The target is Grainyhead-like protein 1 homolog.

Target sequence: MKRMACVAEEDICVPQPKKPKVDLQRRVLLYVRKECDEVFDALMLRSPTLNALTEAISEKYALPIDKKARVYQKSKKGVLVNMDDNMIQHYSNEDTFILAVESSAESFRVTLSEI

Starting binder sequence: GEREALRRVREAAREVRRRYPGAPYEILYQPHSGEAIARFVLRDFYIYLFYNLRRDTLEIVRLPRRASQ

Here is the predicted structure of the unmutated complex.
């Protein structure tokens, strides 16, 4: 029996090659790139939370999950703000940032800069 | 690899194109994650297709264009 992934409201189904994923909270899609890159990557957050953001970044860029992460947003005017769940809950899909990741022995620092 | 991922997502995109003929769309490949993407732009939402090579998964999602939805 062929497994299907569907968007029921749109009556669209596609074949699922593996077991369907468990339903997740509201997903958020961002576009990010490093300063040195030309092309943005789609970064899918499983939910609009800081944990989901750090998980997505770690998975996409193969960063060690066991290091502590400090996460910031930098405004267009250069103001650096601590990131929290409330800020992420107000993101729109396709919101776009420059991603900077700085690593040390004990932690890494993530900055999402507004464009 | 990339050629196969793009083929898989293009095949799945046919179902979205059947439902929304003429909708603007693009196909992308992301080497960091090994993921092919079809992105459809509709009036109030996006339809995204993701095929991930490492997980061998094909997902379809509807994303509102505004976060407050």
């Amino acid at each position: 029996m062929k497994r299907m992934a569907c968007v029921a409201e749109e009556d669209i189904c596609v074949p699922q090659p593996k077991k369907p994923k468990v339903d997740l909270q509201r997903r958020v899609l961002l576009y990010v790139r490093k300063e040195c890159d030309e092309v943005f990557d789609a970064l899918m957050l499983r939910s609009p939370t800081l944990n989901a953001l750090t998980e997505a970044i770690s998975e996409k860029y193969a960063l060690p999950i066991d290091k502590k992460a400090r996460v910031y947003q930098k405004s267009k005017k250069g103001v650096l703000v601590n990131m929290d769940d409330n800020m992420i809950q107000h993101y729109s899909n396709e919101d776009t940032f420059i991603l900077a990741v700085e690593s040390s022995a004990e932690s890494f620092r993530v900055t999402l800069s507004e464009i | 690899g990339e050629r196969e991922a793009l083929r898989r997502v293009r095949e799945a995109a046919r179902e979205v194109r059947r439902r929304y003929p003429g909708a603007p769309y693009e196909i992308l490949y992301q080497p960091h994650s090994g993921e092919a993407i079809a992105r459809f732009v509709l009036r109030d939402f996006y339809i995204y297709l993701f095929y991930n090579l490492r997980r061998d998964t094909l997902e379809i999602v509807r994303l509102p264009r505004r976060a407050s939805q």

Every structure here is predicted, and every verdict on binding is computed from those structures rather than measured.

Q: What happens to binding in the Phe50Trp/Asn52Asp/Ala67Ser mutant?

A: It likely goes up, and this becomes the working design. On the binder's third strand, Phe50 lies against the target's Leu29 and Met44, and the larger Trp reaches Ala42 as well. Position 52 has no steady contact either way, while Ser67 loses most of alanine's hold on the target's Tyr91 and Ser92. The binder's Ser33 and Glu35 also engage target Lys60. Fuller coverage of a hydrophobic patch is a plausible cause, though the three mutations cannot be separated.

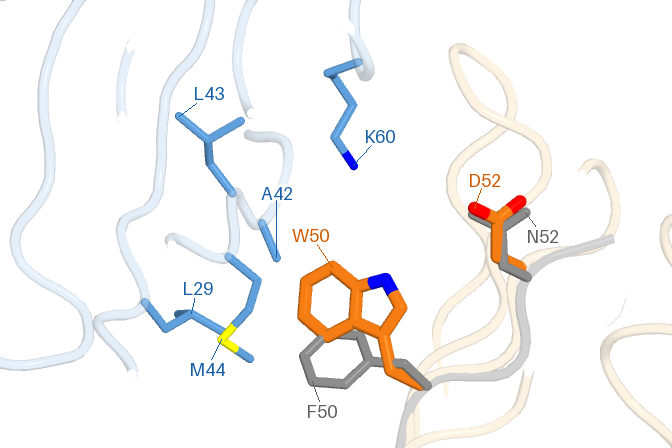
Phe50Trp and Asn52Asp near target Leu29, Ala42, Leu43, Met44 and Lys60, with old side chains gray, new ones orange and target residues blue. In every panel, a dashed line is a polar contact in that particular model; the description keeps to bonds found in a majority of the models.

Q: Does the Val61Tyr mutant bind less well than the working design?

A: No, it is predicted to bind better, and we keep it. Both side chains, on the fourth strand, rest on the target's Arg27 and Met44, but a broad ring probably covers them more fully. Among other adjustments, binder Gln30 trades its hydrogen bond with target Lys60 for one with the Ala42 backbone, and binder Glu59 loses its salt bridge to Arg27.

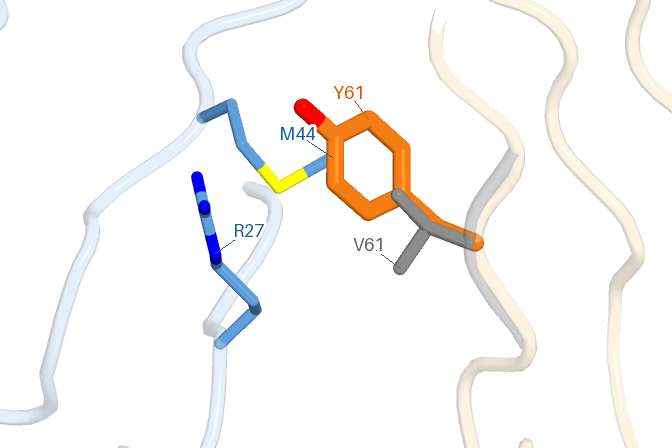
Val61Tyr beside target Arg27 and Met44.

Q: In which direction does Leu28Glu/Leu42Phe/Asp56Ser shift affinity?

A: Neither direction; affinity is likely about the same, so the working design stays. Leu28 only grazes the target's Tyr31, Leu42 has no steady partner, and Asp56 leans on the target's Pro17. None of their replacements makes lasting contact. The binder shifts, and its helix loses contacts with target Glu10, Ile12 and Val14, which suggests these contribute little.

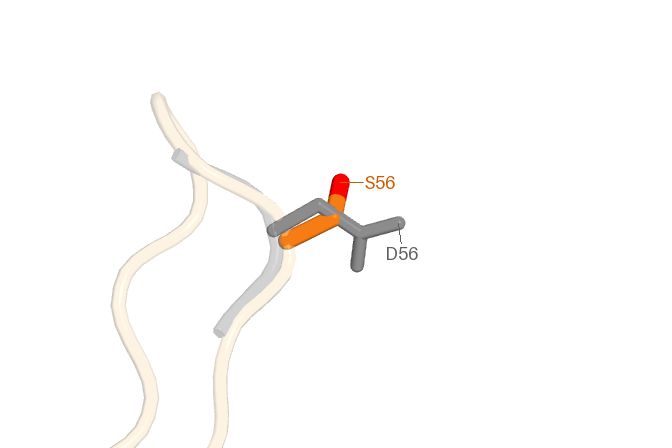
Asp56Ser, with the old binder laid onto the new pose and no target residue close enough to draw.

Q: What happens to binding with Glu15Met/Arg62Tyr/Leu63Glu?

A: It likely falls sharply, and no reliable complex is predicted. Glu15, in the helix, is marginal to the interface. On the fourth strand, however, Arg62 forms a salt bridge with the target's Glu10, and Leu63 sits against its Leu29 and Asn93. Tyrosine cannot supply the charge, and glutamate would bring one to a hydrophobic contact. Either could explain the loss.

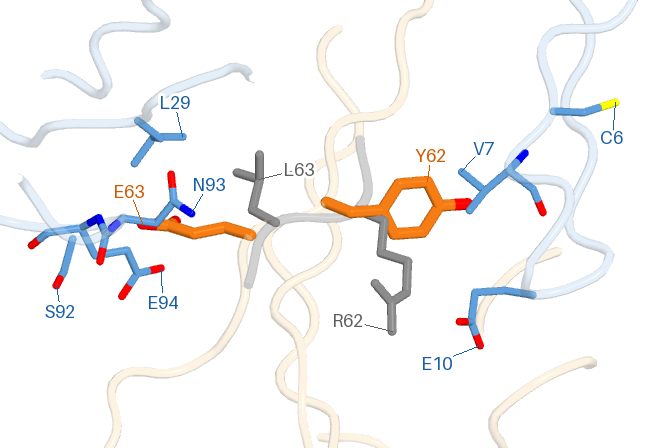
Arg62Tyr and Leu63Glu laid onto the earlier pose, near target Val7, Glu10, Leu29 and Asn93.

Q: Does Gln30Val/Arg62Lys/Arg65Glu bind less well than the working design?

A: Yes, far less well by prediction, with no dependable placement on the target. Valine cannot make the side-chain hydrogen bond from the binder's loop residue Gln30 to target Ala42. Lys62 keeps the charge that pairs with target Glu10 but changes its shape, and Glu65 reverses a charge near target Asn93. We cannot tell which matters most.

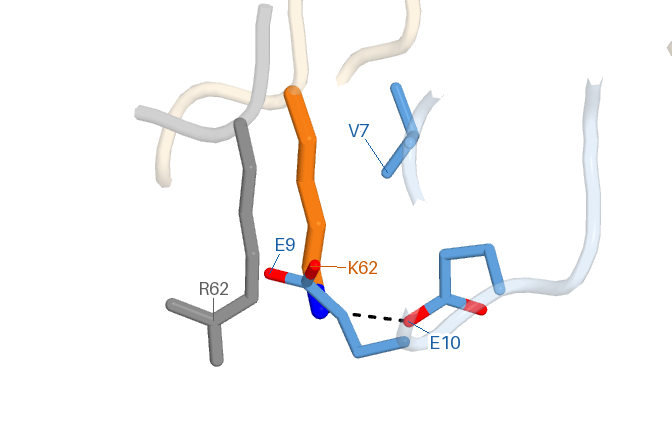
Arg62Lys near target Val7, Glu9 and Glu10.

Q: Which way does Gln30Met/Arg39Lys/Tyr46Phe move affinity?

A: Downward; affinity likely drops steeply, and the model finds no convincing pose. Each mutation roughly preserves size while altering a polar group. Met30 lacks the amide that bonds to target Ala42. Lys39 replaces the arginine paired with target Glu94, and Phe46 lacks the hydroxyl that bonds to that same glutamate. Similar bulk is apparently not enough.

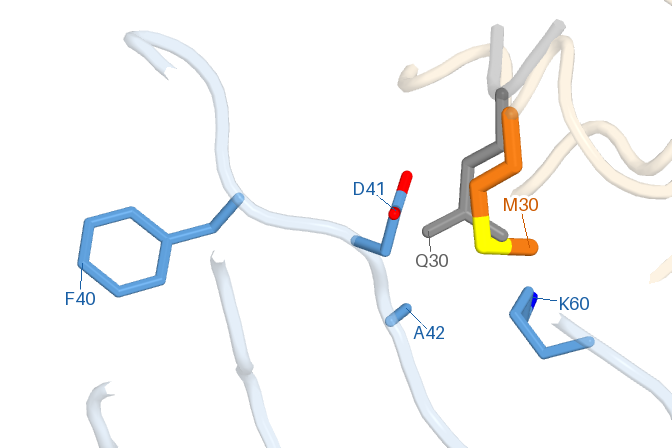
Gln30Met near target Phe40, Asp41, Ala42 and Lys60.

Q: What does Arg19Leu/Tyr46Lys/Trp50Met do to binding?

A: Binding likely goes down a long way, leaving no trustworthy pose. Arg19, in the helix, bonds to the backbone of target Glu10. Tyr46 lies against the target's Asn93 and Glu94, and Trp50 covers its Leu29, Ala42 and Met44. Lysine could in principle pair with Glu94, but exchanging two rings for flexible chains probably sacrifices too much packing.

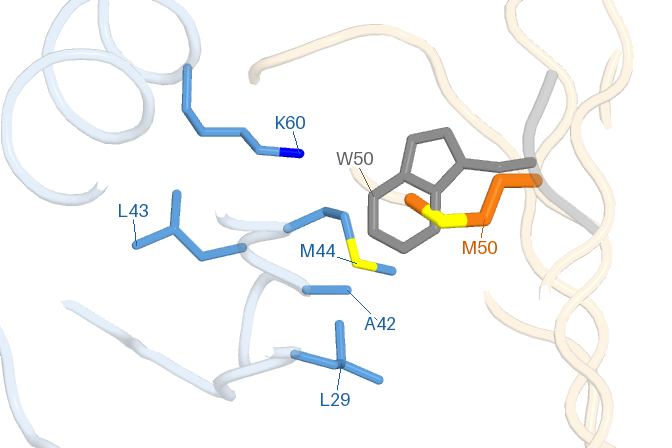
Trp50Met near target Leu29, Ala42, Leu43, Met44 and Lys60.

Q: Does the Val41Glu mutant bind less well than the working design?

A: Yes, it is predicted to bind less well, and we set it aside. Neither residue, on the second strand, holds a steady target contact, although binder Leu49 slips off target Val14. The contacts explain little here. Valine favors strands more than glutamate does, so the cost may lie in the binder's own fold.

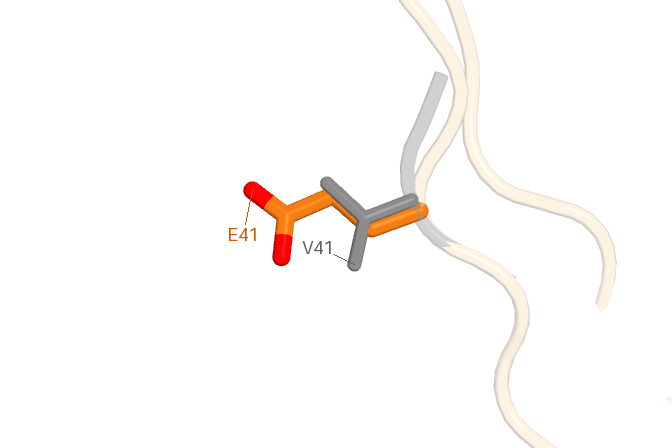
Val41Glu, with no target residue close enough to draw.

Q: In which direction does Tyr20Asn/Leu28Ala/Ser67Phe shift affinity?

A: Neither; predicted affinity hardly moves, and the working design stands. Asn20 gives up tyrosine's hydrogen bond to target Glu10 and its packing on Ile12. Ala28 loses a faint contact, and Phe67 touches target Ser92 just as serine does. Once more the binder shifts and loosens its hold on the target's N-terminal stretch without evident cost.

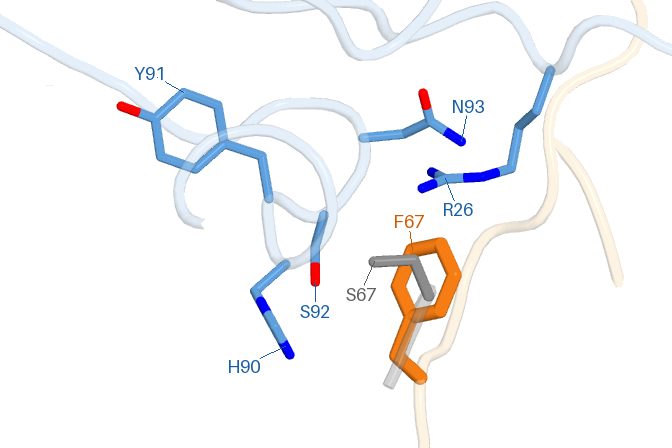
Ser67Phe near target Arg26, His90, Tyr91, Ser92 and Asn93.

Q: What happens to binding in the Leu28Glu/Gly34Pro/Pro64Leu mutant?

A: It likely goes up, and all three mutations enter the working design. Glu28 and Pro34 have no steady target contact, and Leu64 retains proline's backbone hydrogen bond to target Asn93. The pose changes, however. Binder Pro31 now packs against target Asp41, the His32 backbone bonds to that aspartate, and Gln30 regains target Lys60, while helix contacts fall away. Pro34 may stiffen this loop in a useful shape, but no mutant tests it alone.

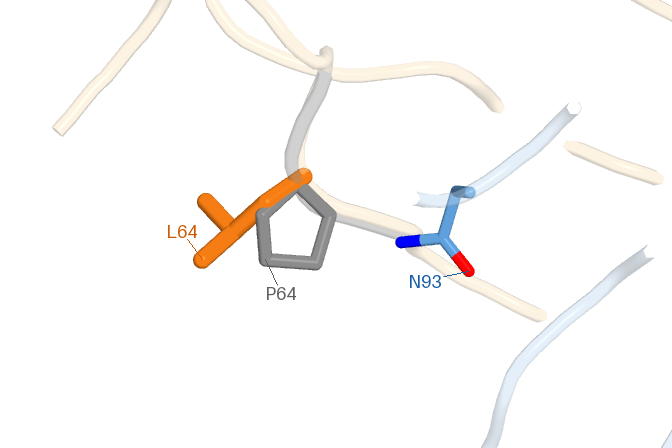
Pro64Leu beside target Asn93.

Q: Does the Arg39Lys mutant bind less well than this working design?

A: Yes, predicted binding is much weaker. This second-strand position keeps its salt bridge with target Glu94, yet binder His32 loses its backbone bond to target Asp41. Charge alone evidently does not suffice; arginine's reach and flat, multiply bonding tip may position the binder more precisely. This mutation could also account for much of the loss with Gln30Met/Arg39Lys/Tyr46Phe.

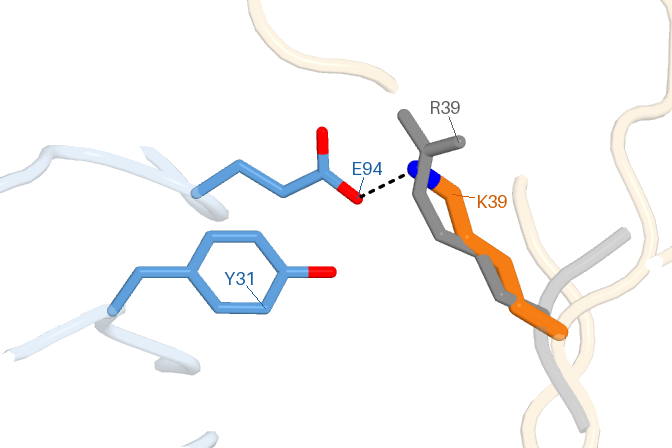
Arg39Lys near target Tyr31 and Glu94.

Q: Which way does Pro31Ala/Tyr46Phe/Leu64Val move affinity?

A: Downward; affinity likely drops a great deal. The binder shifts and all three positions disengage: Ala31 from the target's Val39 and Asp41, Phe46 from Glu94, and Val64 from Asn93. Neighboring loop bonds to target Asp41 and Lys60 go too. The missing hydroxyl and a more flexible loop are both reasonable suspects.

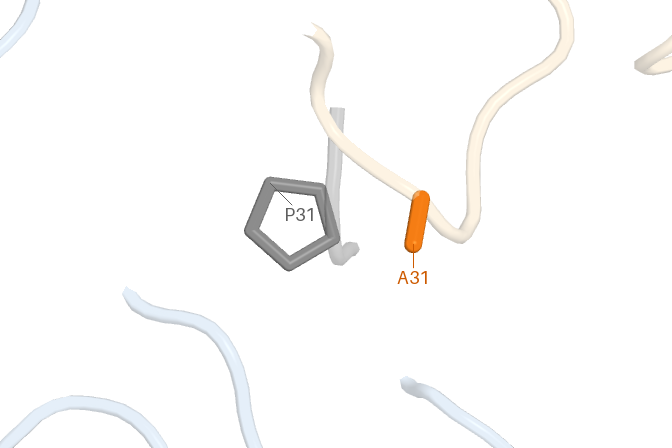
Pro31Ala, with the old binder laid onto the new pose and no target residue close enough to draw.

Q: What happens to binding in the Tyr48Arg mutant?

A: It likely collapses, with no credible complex predicted. Tyr48, on the third strand, lays its ring against the target's Leu29 and hydrogen-bonds to Tyr31 and Glu94. Arginine might suit the glutamate but is probably a poor partner for the leucine. As a lone mutation, it points directly to the importance of this tyrosine.

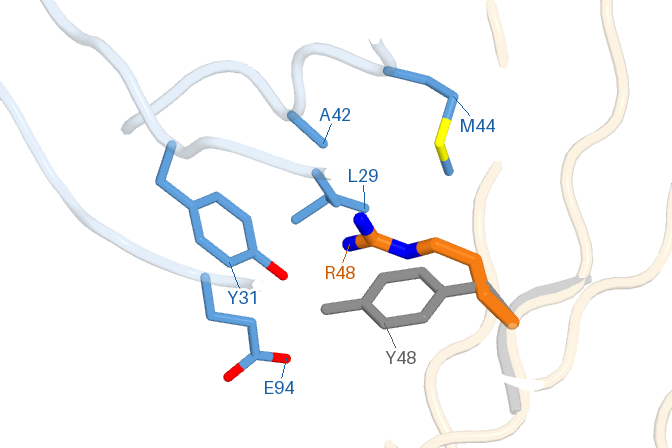
Tyr48Arg laid onto the earlier pose, near target Leu29, Tyr31, Ala42, Met44 and Glu94.

Q: Does Asp44His/Asp52Asn/Arg62Glu bind less well than the working design?

A: Yes, it is expected to bind far less well. Asp44 and, by now, Arg62 have no steady target contact, and Asn52 actually removes a like charge near target Glu59. Nevertheless the pose shifts, and binder residues 30 to 32 lose contacts with target Asp41 and Lys60. The mutated residues' own contacts do not explain this.

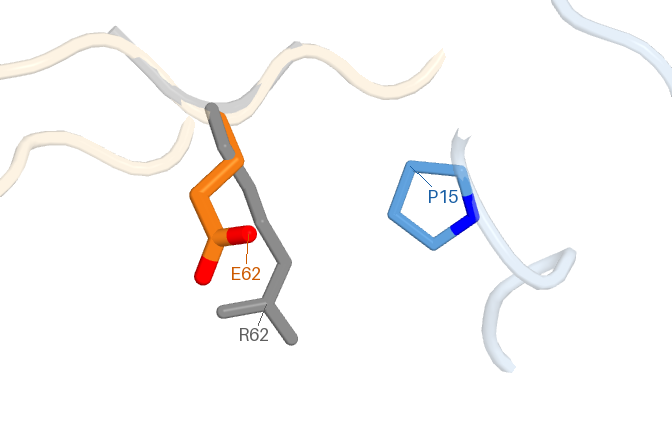
Arg62Glu near target Pro15, with the old binder laid onto the new pose.

Q: In which direction does Tyr48Val/Arg54Tyr/Arg55Leu shift affinity?

A: Downward; affinity likely drops heavily, and the placement becomes unreliable. Valine is hydrophobic but short, and cannot reproduce the bonds from Tyr48 to the target's Tyr31 and Glu94. Both loop arginines also give up salt bridges to target Glu59. Removing the repulsion between binder Arg55 and target Arg46 apparently does not compensate.

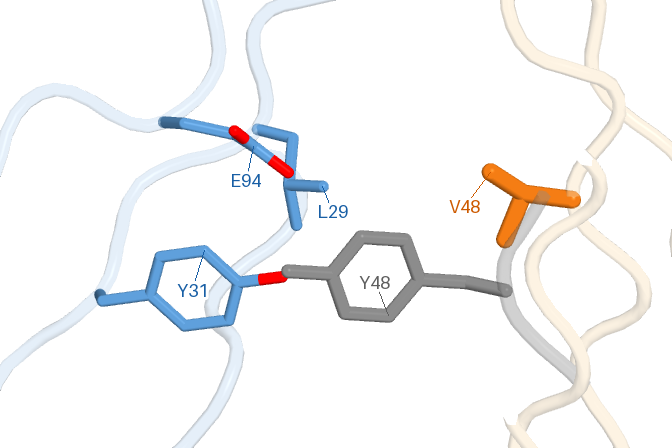
Tyr48Val near target Leu29, Tyr31 and Glu94.

Q: What does His32Asp/Arg54Pro/Leu63Val do to binding?

A: Binding likely goes far down, without a well-defined pose. His32 bonds to the target's Asp41 and packs against its Tyr61, so an aspartate here would face a like charge. Pro54 forfeits a salt bridge to target Glu59, and Val63 has less reach toward target Leu29. All three could contribute.

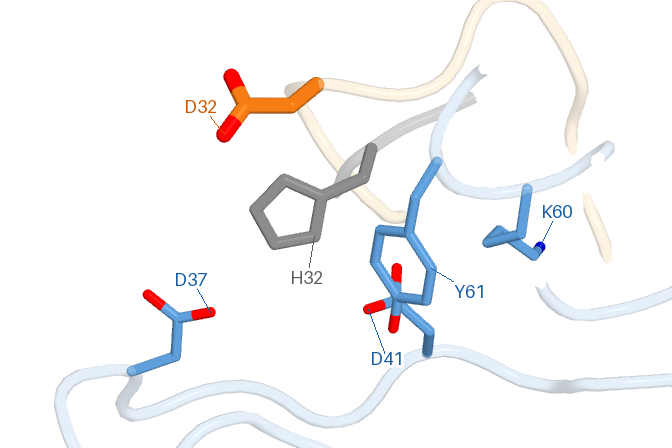
His32Asp laid onto the earlier pose, near target Asp37, Asp41, Lys60 and Tyr61.

Q: Does Tyr48Asn/Trp50Leu/Arg55His bind less well than the working design?

A: Yes, much less well by prediction, and again no pose is dependable. Asn48 is polar but small, and Leu50 offers less surface than tryptophan, so both rings over the target's Leu29 are gone. His55, mostly uncharged, probably pairs poorly with target Glu59 as well.

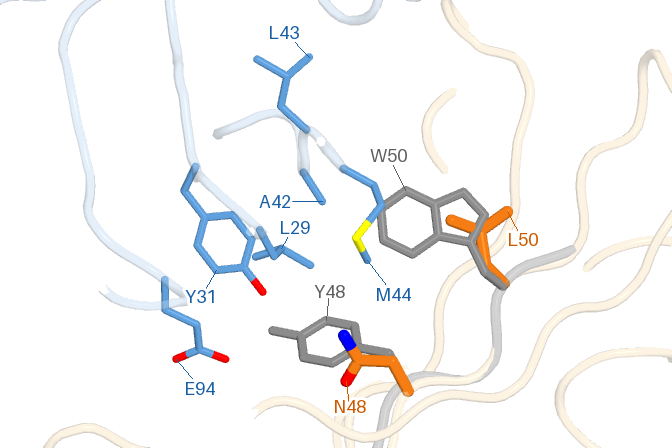
Trp50Leu and Tyr48Asn laid onto the earlier pose, near target Leu29, Tyr31, Ala42, Met44 and Glu94.

The best design overall is therefore Leu28Glu/Gly34Pro/Phe50Trp/Asn52Asp/Val61Tyr/Pro64Leu/Ala67Ser. Its modelled interface is confident, and it is predicted to bind far better than the starting binder.

Final binder sequence: GEREALRRVREAAREVRRRYPGAPYEIEYQPHSPEAIARFVLRDFYIYLWYDLRRDTLEIYRLLRRSSQ

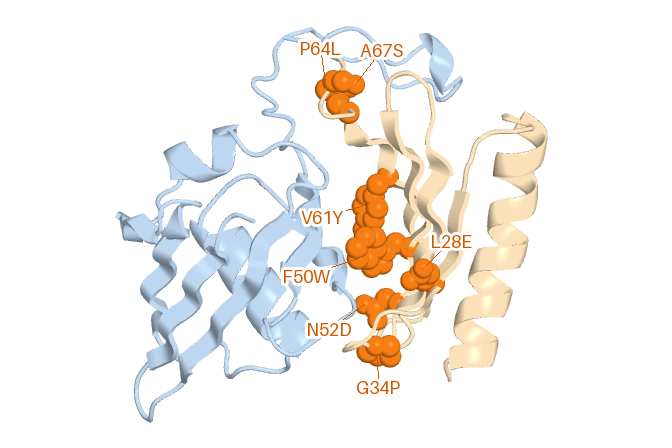
The whole final complex, with the target pale blue, the binder pale orange and side chains that differ from the start as orange spheres.

So what does this target want? The predictions favor large aromatic and hydrophobic side chains over its Leu29, Ala42 and Met44 and the adjacent Arg27, supplied by the binder's Tyr48, Trp50, Tyr61 and Leu63. Around target Glu94 they favor arginine at 39 and tyrosine hydroxyls at 46 and 48. Single mutations support Arg39, Tyr48 and Tyr61 most directly; the rest is inferred from combinations.

They also favor a loop presenting Gln30, Pro31, His32 and Ser33, with nearby Glu35, to the target's Asp41 and Lys60, arginines at 54 and 55 facing target Glu59, and a backbone bond from position 64 to target Asn93. Contacts with the target's N-terminal stretch appear dispensable.

By these predictions, avoid shrinking the central rings, putting charge on the hydrophobic patch, placing an acid against target Asp41, or treating lysine as equivalent to Arg39. Take care even where there is no steady contact: glutamate at 41 lowers predicted binding, as does every combination that replaces Arg62.